# A nanobody against a bacterial UPF0235 protein

How does a binder grip a surface where greasy side chains lie among charged ones? Burying hydrocarbon is favorable, but stripping water from a polar group costs energy unless a new partner replaces it. That was the problem posed by the UPF0235 protein GTO63_10360 from Chloroflexota. Every structure and binding effect here was predicted by computation, and none was measured in a laboratory.

The target sequence: MESKPGDSISFHDRERDPSGAEEDAAVFTVRVVPRASSNVIVGMDGEMLKVKVTASPKKGEANHALVKLLAKVLGVRKNQVEILSGHTARRKVVRVEGLRKSAVLQRIHDQ

The starting nanobody: QVQLQESGGGLVQAGGSLRLSCAASGRTDGIVTTGWFRQAPGKEREFVAAITVTGIFTKYVDSVKGRFTISRDNSKNTVYLEMNSLKPEDTAVYYCGAGVPTNPRPVFLNLDVYWGQGTQVTVSS

Backbone model:
């Protein structure tokens, strides 16, 4: 089965997504700006979601703040938000379970 | 430039157990997910189970829930599929696939999937 761009994904495409058979998840890139004046999802920064956190960049503090902020804005539990890579970098790959990408975009827009 | 090698397949009687391994080599630092898929003769390859690089999220197709367990050992760059209570319908070639983010358009990422060569699992009744 083949899905169109922008459609909800529900298919077994073994070449495109080994993370699972169902597509109620979104994977996206975040650029984190630590030691900011507030915790806020700024919006799109070209190809990445720009996020400011007040936490320092050290010892996972910014990561915890990022997960907390995303969970709050997206209305999911913290354990549904996972940093897949970039734990020590400002540029991180994040996965959110339980929301497709259109829902993530909508919730970021409505914040 | 990710190479995957499956091992641990074989012939087993129904009700038996097998443990498959998927060892990754090459440029493994980009892998964010790894999954197991299977293909029986004359059928399309189907999803079995997946695990994220952190190990926090796992997913299974309904037909294997409670019988199969996916896990990973990051010190060995290896993902395992522990298969218990095997049934003849589990007979297939099992492939592991590793997902690596492509460069992106725009916020949301697609994953390139690198595949192993497969390992045969045969469950006799």
């Amino acid at each position: 089965m083949e899905s169109k761009p922008g459609d909800s994904i529900s298919f077994h495409d073994r070449e495109r997504d080994p993370s699972g058979a169902e597509e109620d998840a979104a994977v996206f890139t975040v650029r984190v700006v630590p030691r900011a004046s507030s915790n806020v999802i700024v919006g799109m920064d070209g190809e990445m979601l720009k996020v400011k956190v007040t936490a320092s960049p050290k010892k996972g503090e910014a990561n915890h703040a990022l997960v907390k902020l995303l969970a709050k804005v997206l209305g999911v539990r913290k354990n549904q938000v996972e940093i897949l890579s970039g734990h020590t970098a400002r540029r991180k790959v994040v996965r959110v379970e339980g929301l497709r990408k259109s829902a993530v975009l909508q919730r970021i827009h409505d914040q | 430039q990710v190479q995957l090698q499956e091992s641990g397949g074989g012939l087993v009687q129904a009700g038996g157990s097998l443990r498959l391994s998927c060892a990754a080599s090459g440029r493994t630092d980009g892998i964010v997910t790894t999954g197991w898929f299977r293909q029986a003769p004359g059928k399309e390859r189907e999803f079995v189970a997946a695990i994220t690089v952190t190990g926090i999220f796992t997913k299974y197709v309904d037909s294997v829930k409670g019988r199969f367990t996916i896990s990973r050992d990051n010190s060995k760059n290896t993902v395992y599929l522990e298969m218990n209570s095997l049934k003849p319908e589990d007979t297939a070639v099992y492939y592991c696939g590793a997902g690596v983010p492509t460069n992106p358009r725009p916020v949301f990422l697609n994953l390139d999937v690198y595949w192993g060569q497969g390992t045969q699992v045969t469950v006799s009744s």

Residues are numbered sequentially along each chain, with no antibody numbering scheme. At the start, the binder's CDR3 loop lay along the target strand V27 to T29, its CDR2 met target E82 and L84, and its framework rested on the target loop around P18. Each variant was built on the current lead, initially this nanobody.

## CDR3 and its surroundings

We began with G to A at position 35, which grazed target P18, and L to G at position 111, which had no lasting contact. Relative to the current lead, the pair weakened the predicted association and was dropped. No reliable pose emerged. Either substitution may have disturbed the binder's own shape.

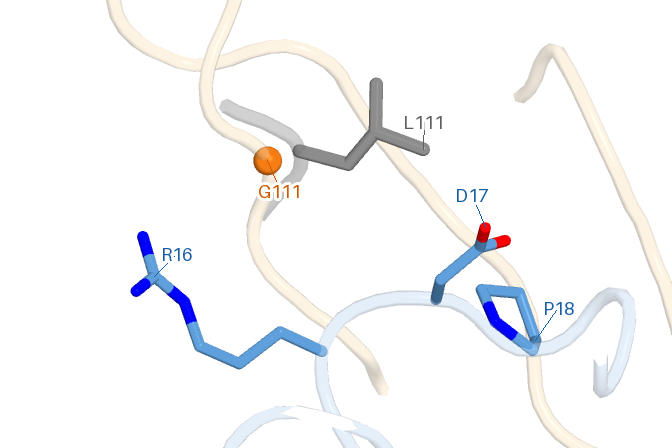
L to G at position 111 near target R16, D17 and P18, with the old side chain gray, the new one orange and target residues blue. The close-ups each come from a single predicted structure, whose polar contacts are dashed; the text goes by what most predictions agree on, which may be fewer bonds.

Next came P to H at position 104 and V to K at position 107. The proline brushed target E47, while the valine lay against target M44 and M48 and shared a backbone hydrogen bond with T29. This variant roughly matched the current lead in predicted binding and was not kept. The binder shifted, the histidine found no steady partner, and the lysine only skimmed target E47. The lost contacts leave the tie unexplained.

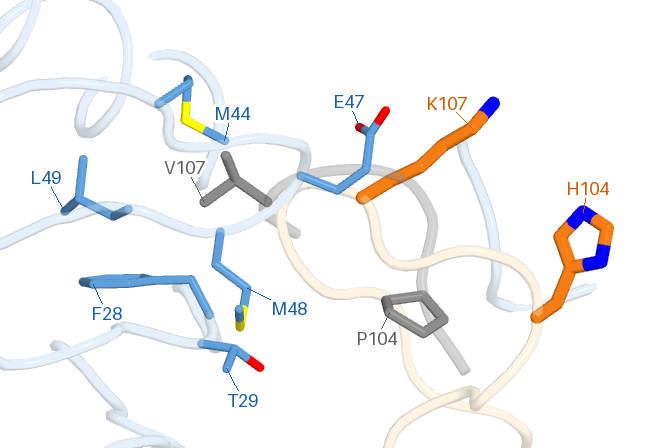
V to K at position 107 and P to H at position 104, with target T29, M44, E47 and M48.

Another variant combined P to S at position 106, beside target G46 and E47, with L to G at position 109. That leucine paired its backbone with target V27 and contacted V27, F28 and V93. With both applied, binding was presumably reduced, and we moved on without them. The pose was uncertain. Lost packing and a floppier loop are both plausible causes.

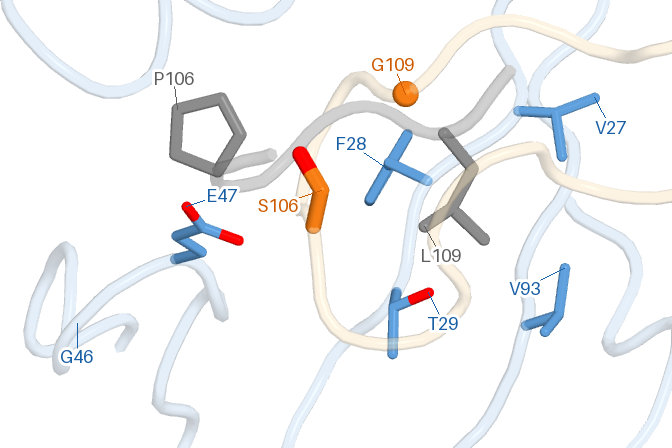
L to G at position 109 and P to S at position 106, with target V27, F28, E47 and V93.

Then we tried F to Y at position 108, nestled among target A26, F28, K101, V104 and L105, with V to L at position 113, against target R16 and P18. Introduced into the current lead, they produced a predicted loss in binding and were discarded. No dependable pose remained. A hydroxyl might be unwelcome in that largely greasy patch, though the leucine could equally be responsible.

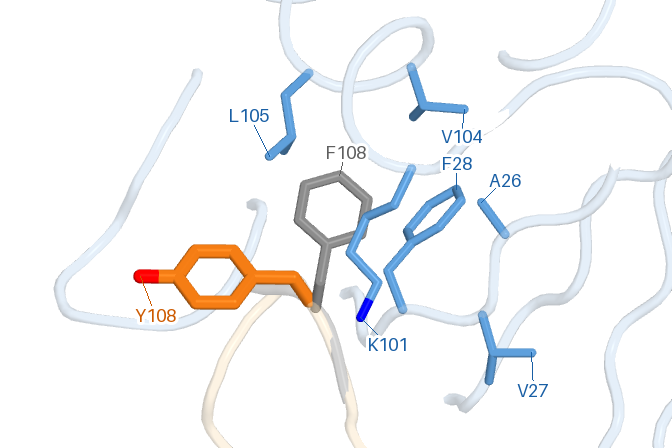
F to Y at position 108, with target F28, K101, V104 and L105.

We turned to G to R at position 99, which grazed target P18, and V to Y at position 107, over the target's two methionines. Together they strengthened the predicted association, and this became the current lead. In a shifted pose, the arginine formed a salt bridge with target E22. The tyrosine kept the valine's contacts, reached target L105 and added a backbone hydrogen bond to E47. Either charge pairing or broader packing could account for the gain.

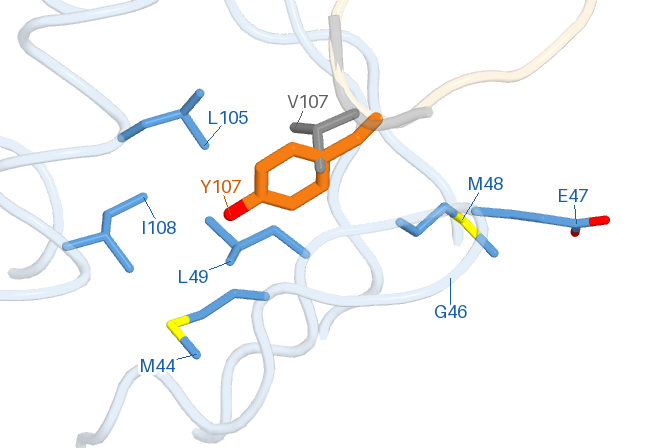
V to Y at position 107, with target M44, E47, M48 and L105.

## Along the target's strand

The next substitution was L to W at position 109, where leucine still lay on target V27 and bonded to its backbone. This binder outperformed the current lead in predicted binding and replaced it. Tryptophan preserved those contacts, reached target V93 and hydrogen-bonded to T29. Its broad ring, with a polar NH, probably suited a strand offering both hydrocarbon and a hydroxyl.

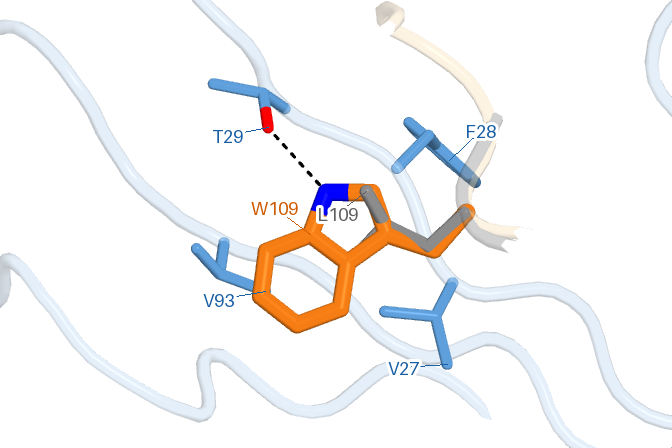
L to W at position 109, with target V27, T29 and V93.

Then came Y to K at position 107, whose ring covered target M44, E47 and M48, with backbone bonds to T29 and E47. With lysine there, binding was presumably reduced, so tyrosine stayed. The pose moved, and lysine retained contact with target T29 and E47 but left the methionines. A nearby acid apparently could not repay the loss of aromatic packing.

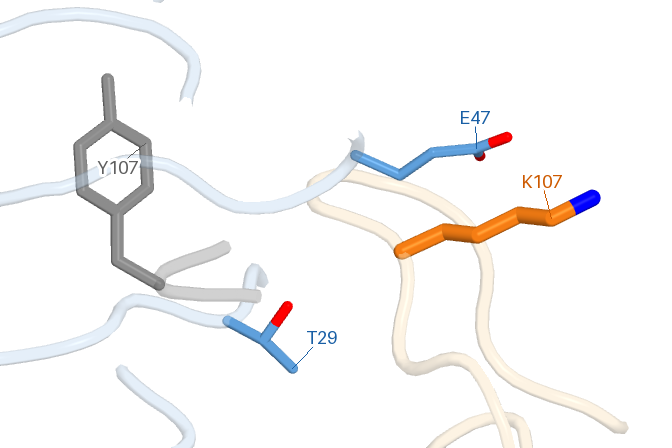
Y to K at position 107 with target T29 and E47, the old binder overlaid on the new pose.

We tested L to F at position 111, which only brushed target V27. It produced a large predicted loss in binding and was set aside. The new ring did settle on target V27, F28 and V93. But the binder shifted, its Y107 lost the backbone bond to target T29, and its F108 left target K101 and V104. The new contacts seem to have displaced more valuable ones.

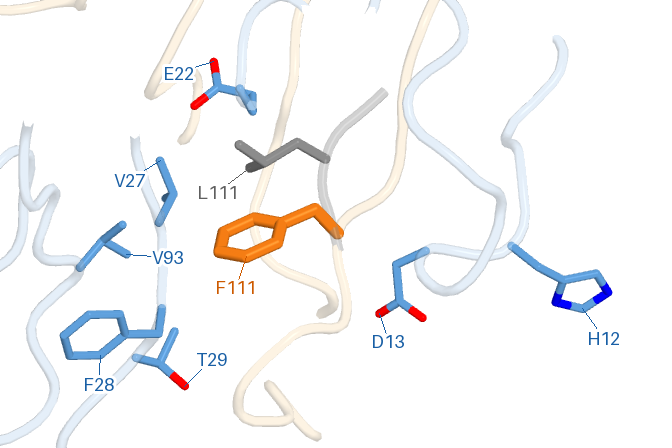
L to F at position 111, with target V27, F28 and V93.

## The target's acidic loop and methionine patch

In CDR2 we tried A to V at position 50, which by then had no stable contact. This left the predicted association about the same, and alanine remained. The pose shifted and valine met target E23, but hydrocarbon against a glutamate probably offered little.

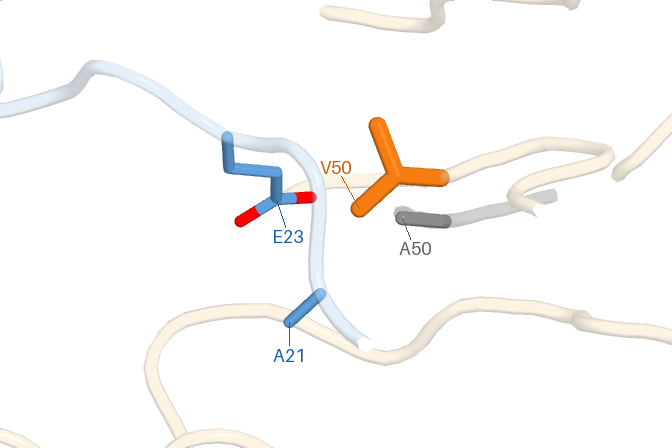
A to V at position 50, with target A21 and E23.

Back in CDR3 came Y to F at position 107, removing the hydroxyl from the ring over target M44, E47 and M48. This binder far outperformed the current lead in predicted binding and took its place. In an adjusted pose, phenylalanine contacted target F28, M44, M48, L49 and L105, keeping a backbone bond to E47. With no hydroxyl to accommodate, the ring could likely settle further into this hydrophobic patch.

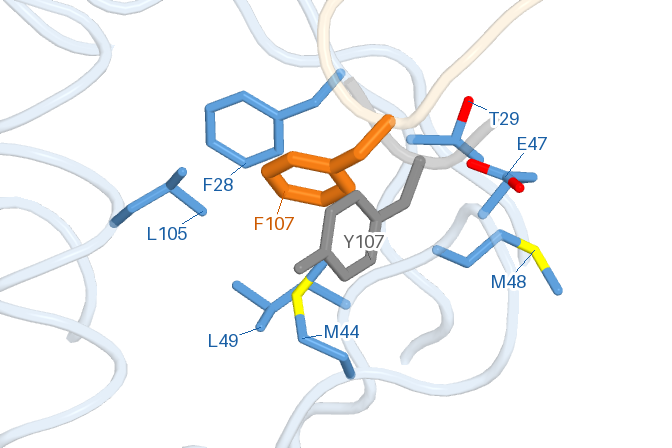
Y to F at position 107, with target F28, M44, M48, L49 and L105.

Next was R to I at position 99, where arginine now hydrogen-bonded to the backbone of target S19. With isoleucine, binding was presumably much reduced, and arginine stayed. No trustworthy pose was found. A branched hydrocarbon can supply neither hydrogen bonds nor positive charge, which this acidic loop seemed to reward.

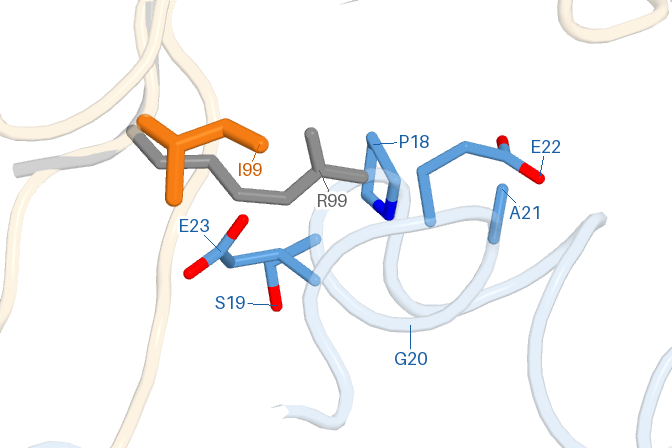
R to I at position 99 near target S19, E22 and E23, the variant overlaid on the earlier pose.

We followed with F to I at position 107, where the ring spanned the patch from target F28 to L105. This produced a predicted loss in binding and was not adopted. After a shift, isoleucine touched the target's methionines and bonded to T29 through its backbone, but missed F28, L49 and L105. Hydrophobicity evidently needed the reach of a ring.

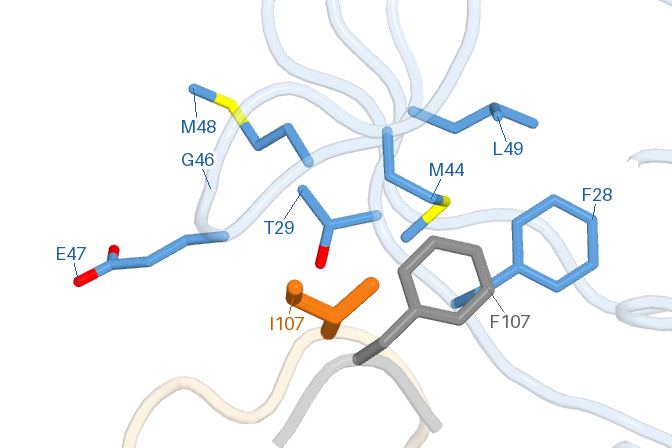
F to I at position 107, with target F28, M44, M48 and L49.

## CDR2 and the target's polar face

One variant paired F to L at position 57, against target E97, with L to T at position 111, which lacked a steady partner. The pair greatly weakened the predicted association and was dropped. Leucine touched target N79, Q80 and E97, while threonine found nothing. The pose shifted and binder F107 lost its bond to target E47, but neither substitution could be singled out.

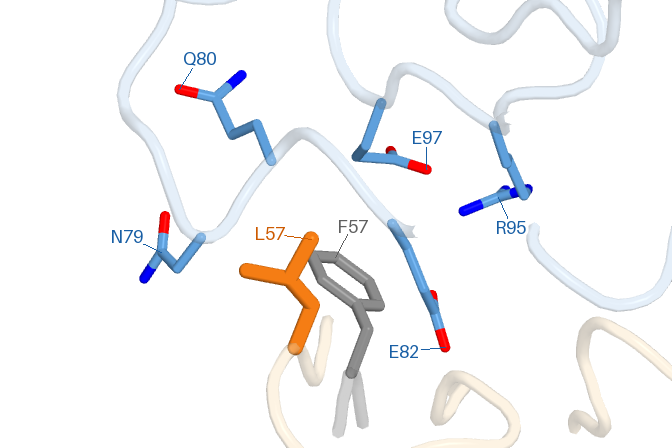
F to L at position 57, with target N79, Q80 and E97.

Then we tried T to E at position 52, which hydrogen-bonded to target E82 and leaned on R95. This binder fell far below the current lead in predicted binding and was discarded. It took a different pose, with the glutamate against target H87. Replacing a hydrogen-bond donor with a negative charge probably repelled target E82.

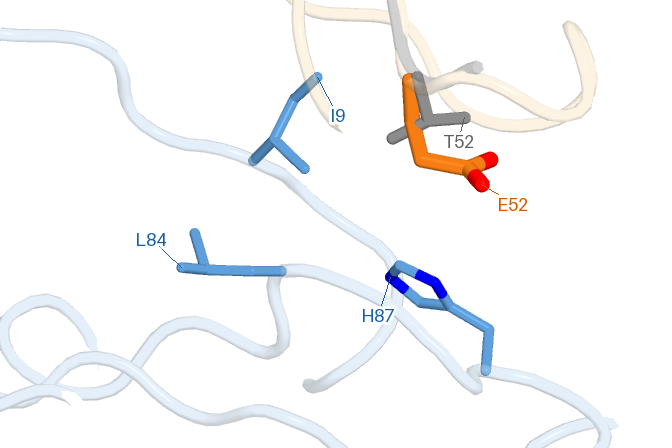
T to E at position 52 with target L84 and H87, the old binder overlaid on the new pose.

## The CDR3 tip and the interface rim

Next came R to S at position 105, which grazed target E47, and F to S at position 107, in the hydrophobic patch. With both applied, binding was presumably much reduced, and neither was kept. The pose could not be placed reliably. Losing the ring was the likelier cause, given the other variants there, though the arginine may have mattered too.

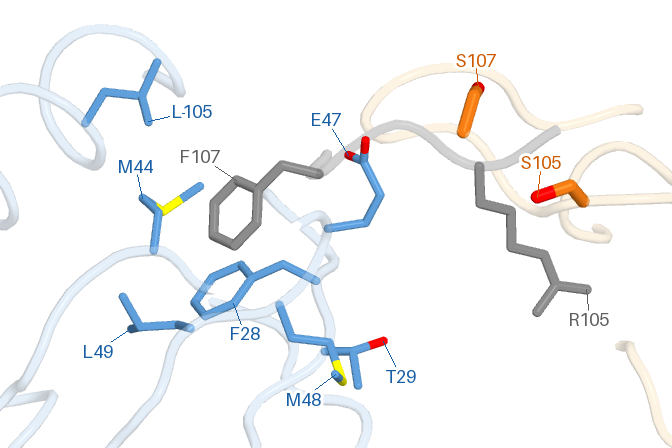
R to S at position 105 and F to S at position 107 near target M44, E47 and M48, overlaid on the earlier pose.

We then made P to A at position 106, another light contact with target E47. It produced a predicted gain in binding and gave us a new current lead. Alanine itself only skimmed target T29 and E47. As the pose shifted, however, binder R99 formed a salt bridge with target D17, binder P104 made a backbone hydrogen bond to target R91, and binder F37 regained target P18. Releasing proline's constraint may have let the loop sit better.

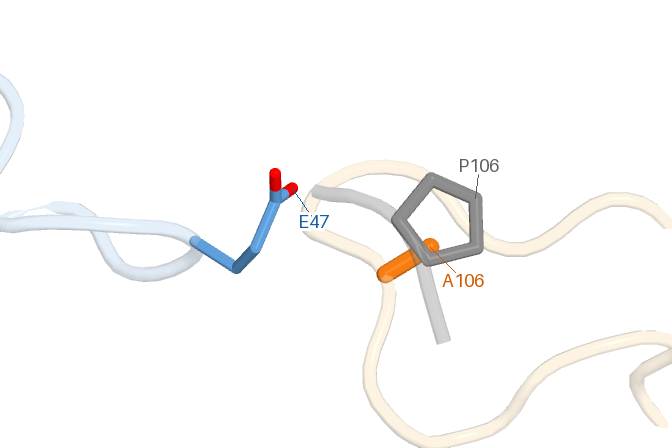
P to A at position 106, with target E47.

Further along was D to V at position 112, which had no lasting contact. It weakened the predicted association, so aspartate stayed. Valine found no partner either. The pose shifted, binder F37 left target P18, and binder K59 paired with target E97. These contacts gave no clear explanation.

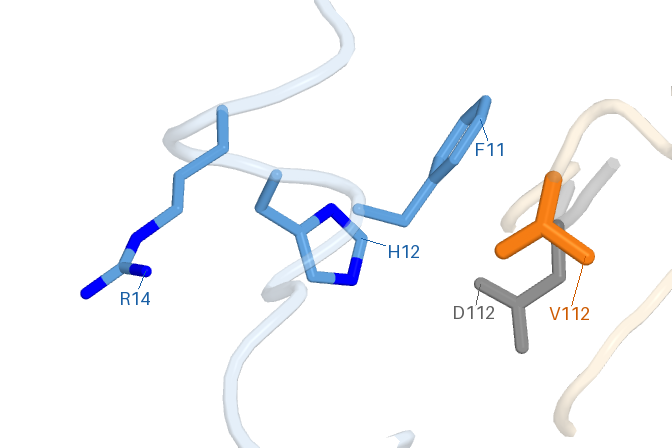
D to V at position 112, with target F11, H12 and R14.

Another variant joined T to S at position 33, grazing target E22 and R95, with V to T at position 113, grazing target D17. It underperformed the current lead in predicted binding and was set aside. Serine had no steady contact, threonine brushed target S19, and binder F47 slipped off S19 as the pose moved. These peripheral residues may have helped position their neighbors.

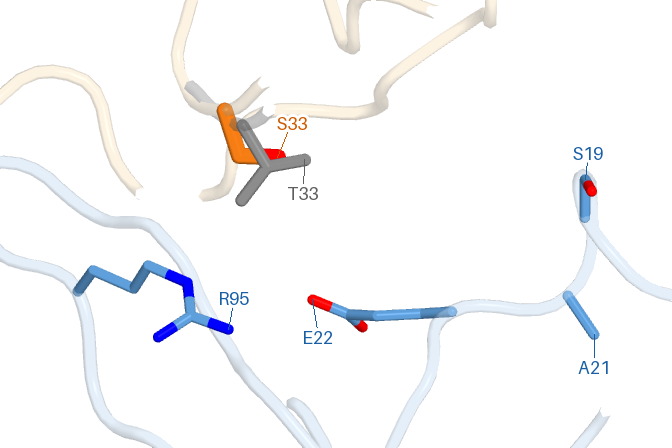
T to S at position 33, with target S19, E22 and R95.

We also tried D to E at position 112, where aspartate still lacked a partner. With glutamate, binding was presumably maintained, and the current lead stood. Glutamate made no steady contact either. In a shifted pose, binder R99 paired with target E23 while binder F37 left target P18. Keeping the charge may explain why it was tolerated better than valine.

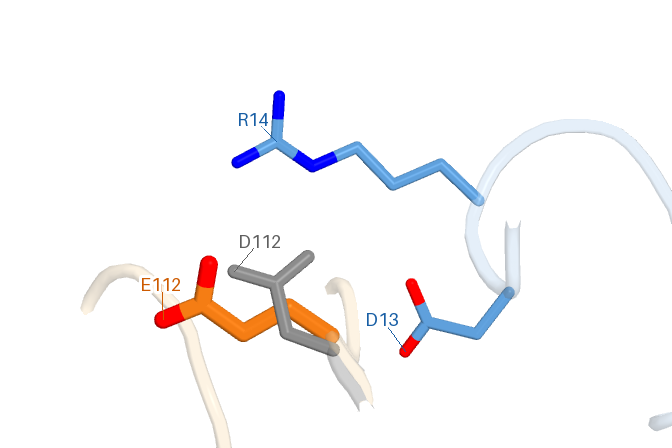
D to E at position 112, with target D13 and R14.

## What this target wanted

The best design carried G to R at position 99, P to A at position 106, V to F at position 107 and L to W at position 109. It had a confidently modelled interface and was predicted to bind far better than the start.

Its sequence: QVQLQESGGGLVQAGGSLRLSCAASGRTDGIVTTGWFRQAPGKEREFVAAITVTGIFTKYVDSVKGRFTISRDNSKNTVYLEMNSLKPEDTAVYYCGARVPTNPRAFFWNLDVYWGQGTQVTVSS

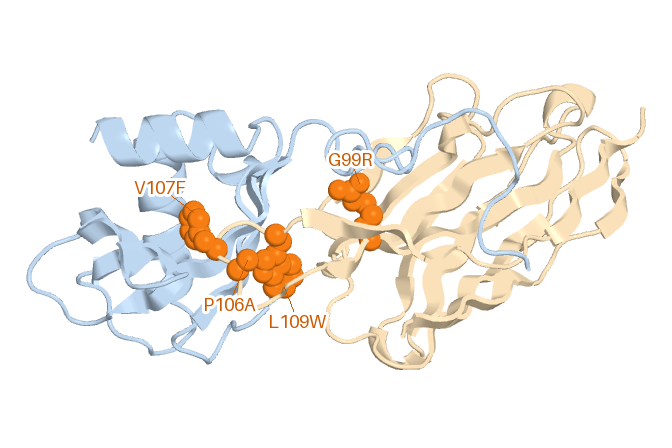
The final complex, with the target pale blue, the binder pale orange and side chains that differ from the start as orange spheres.

The predictions favored an aromatic run in CDR3, with backbone hydrogen bonds to target V27 and T29. Binder position 107 did best with phenylalanine against target F28, M44, M48 and L49, and position 109 with tryptophan over target V27, T29 and V93. Between them, binder F108 met target F28, K101, V104 and L105, although it was never varied alone.

Around that core, the predictions favored arginine at position 99 facing the acidic loop, threonine's hydroxyl at position 52 for target E82, alanine over proline at position 106, and an acid at position 112. They argued against lysine or aliphatic replacements for the ring at position 107, isoleucine at position 99, a negative charge beside target E82, and a bulky ring at position 111, where extra contacts came at the expense of the core.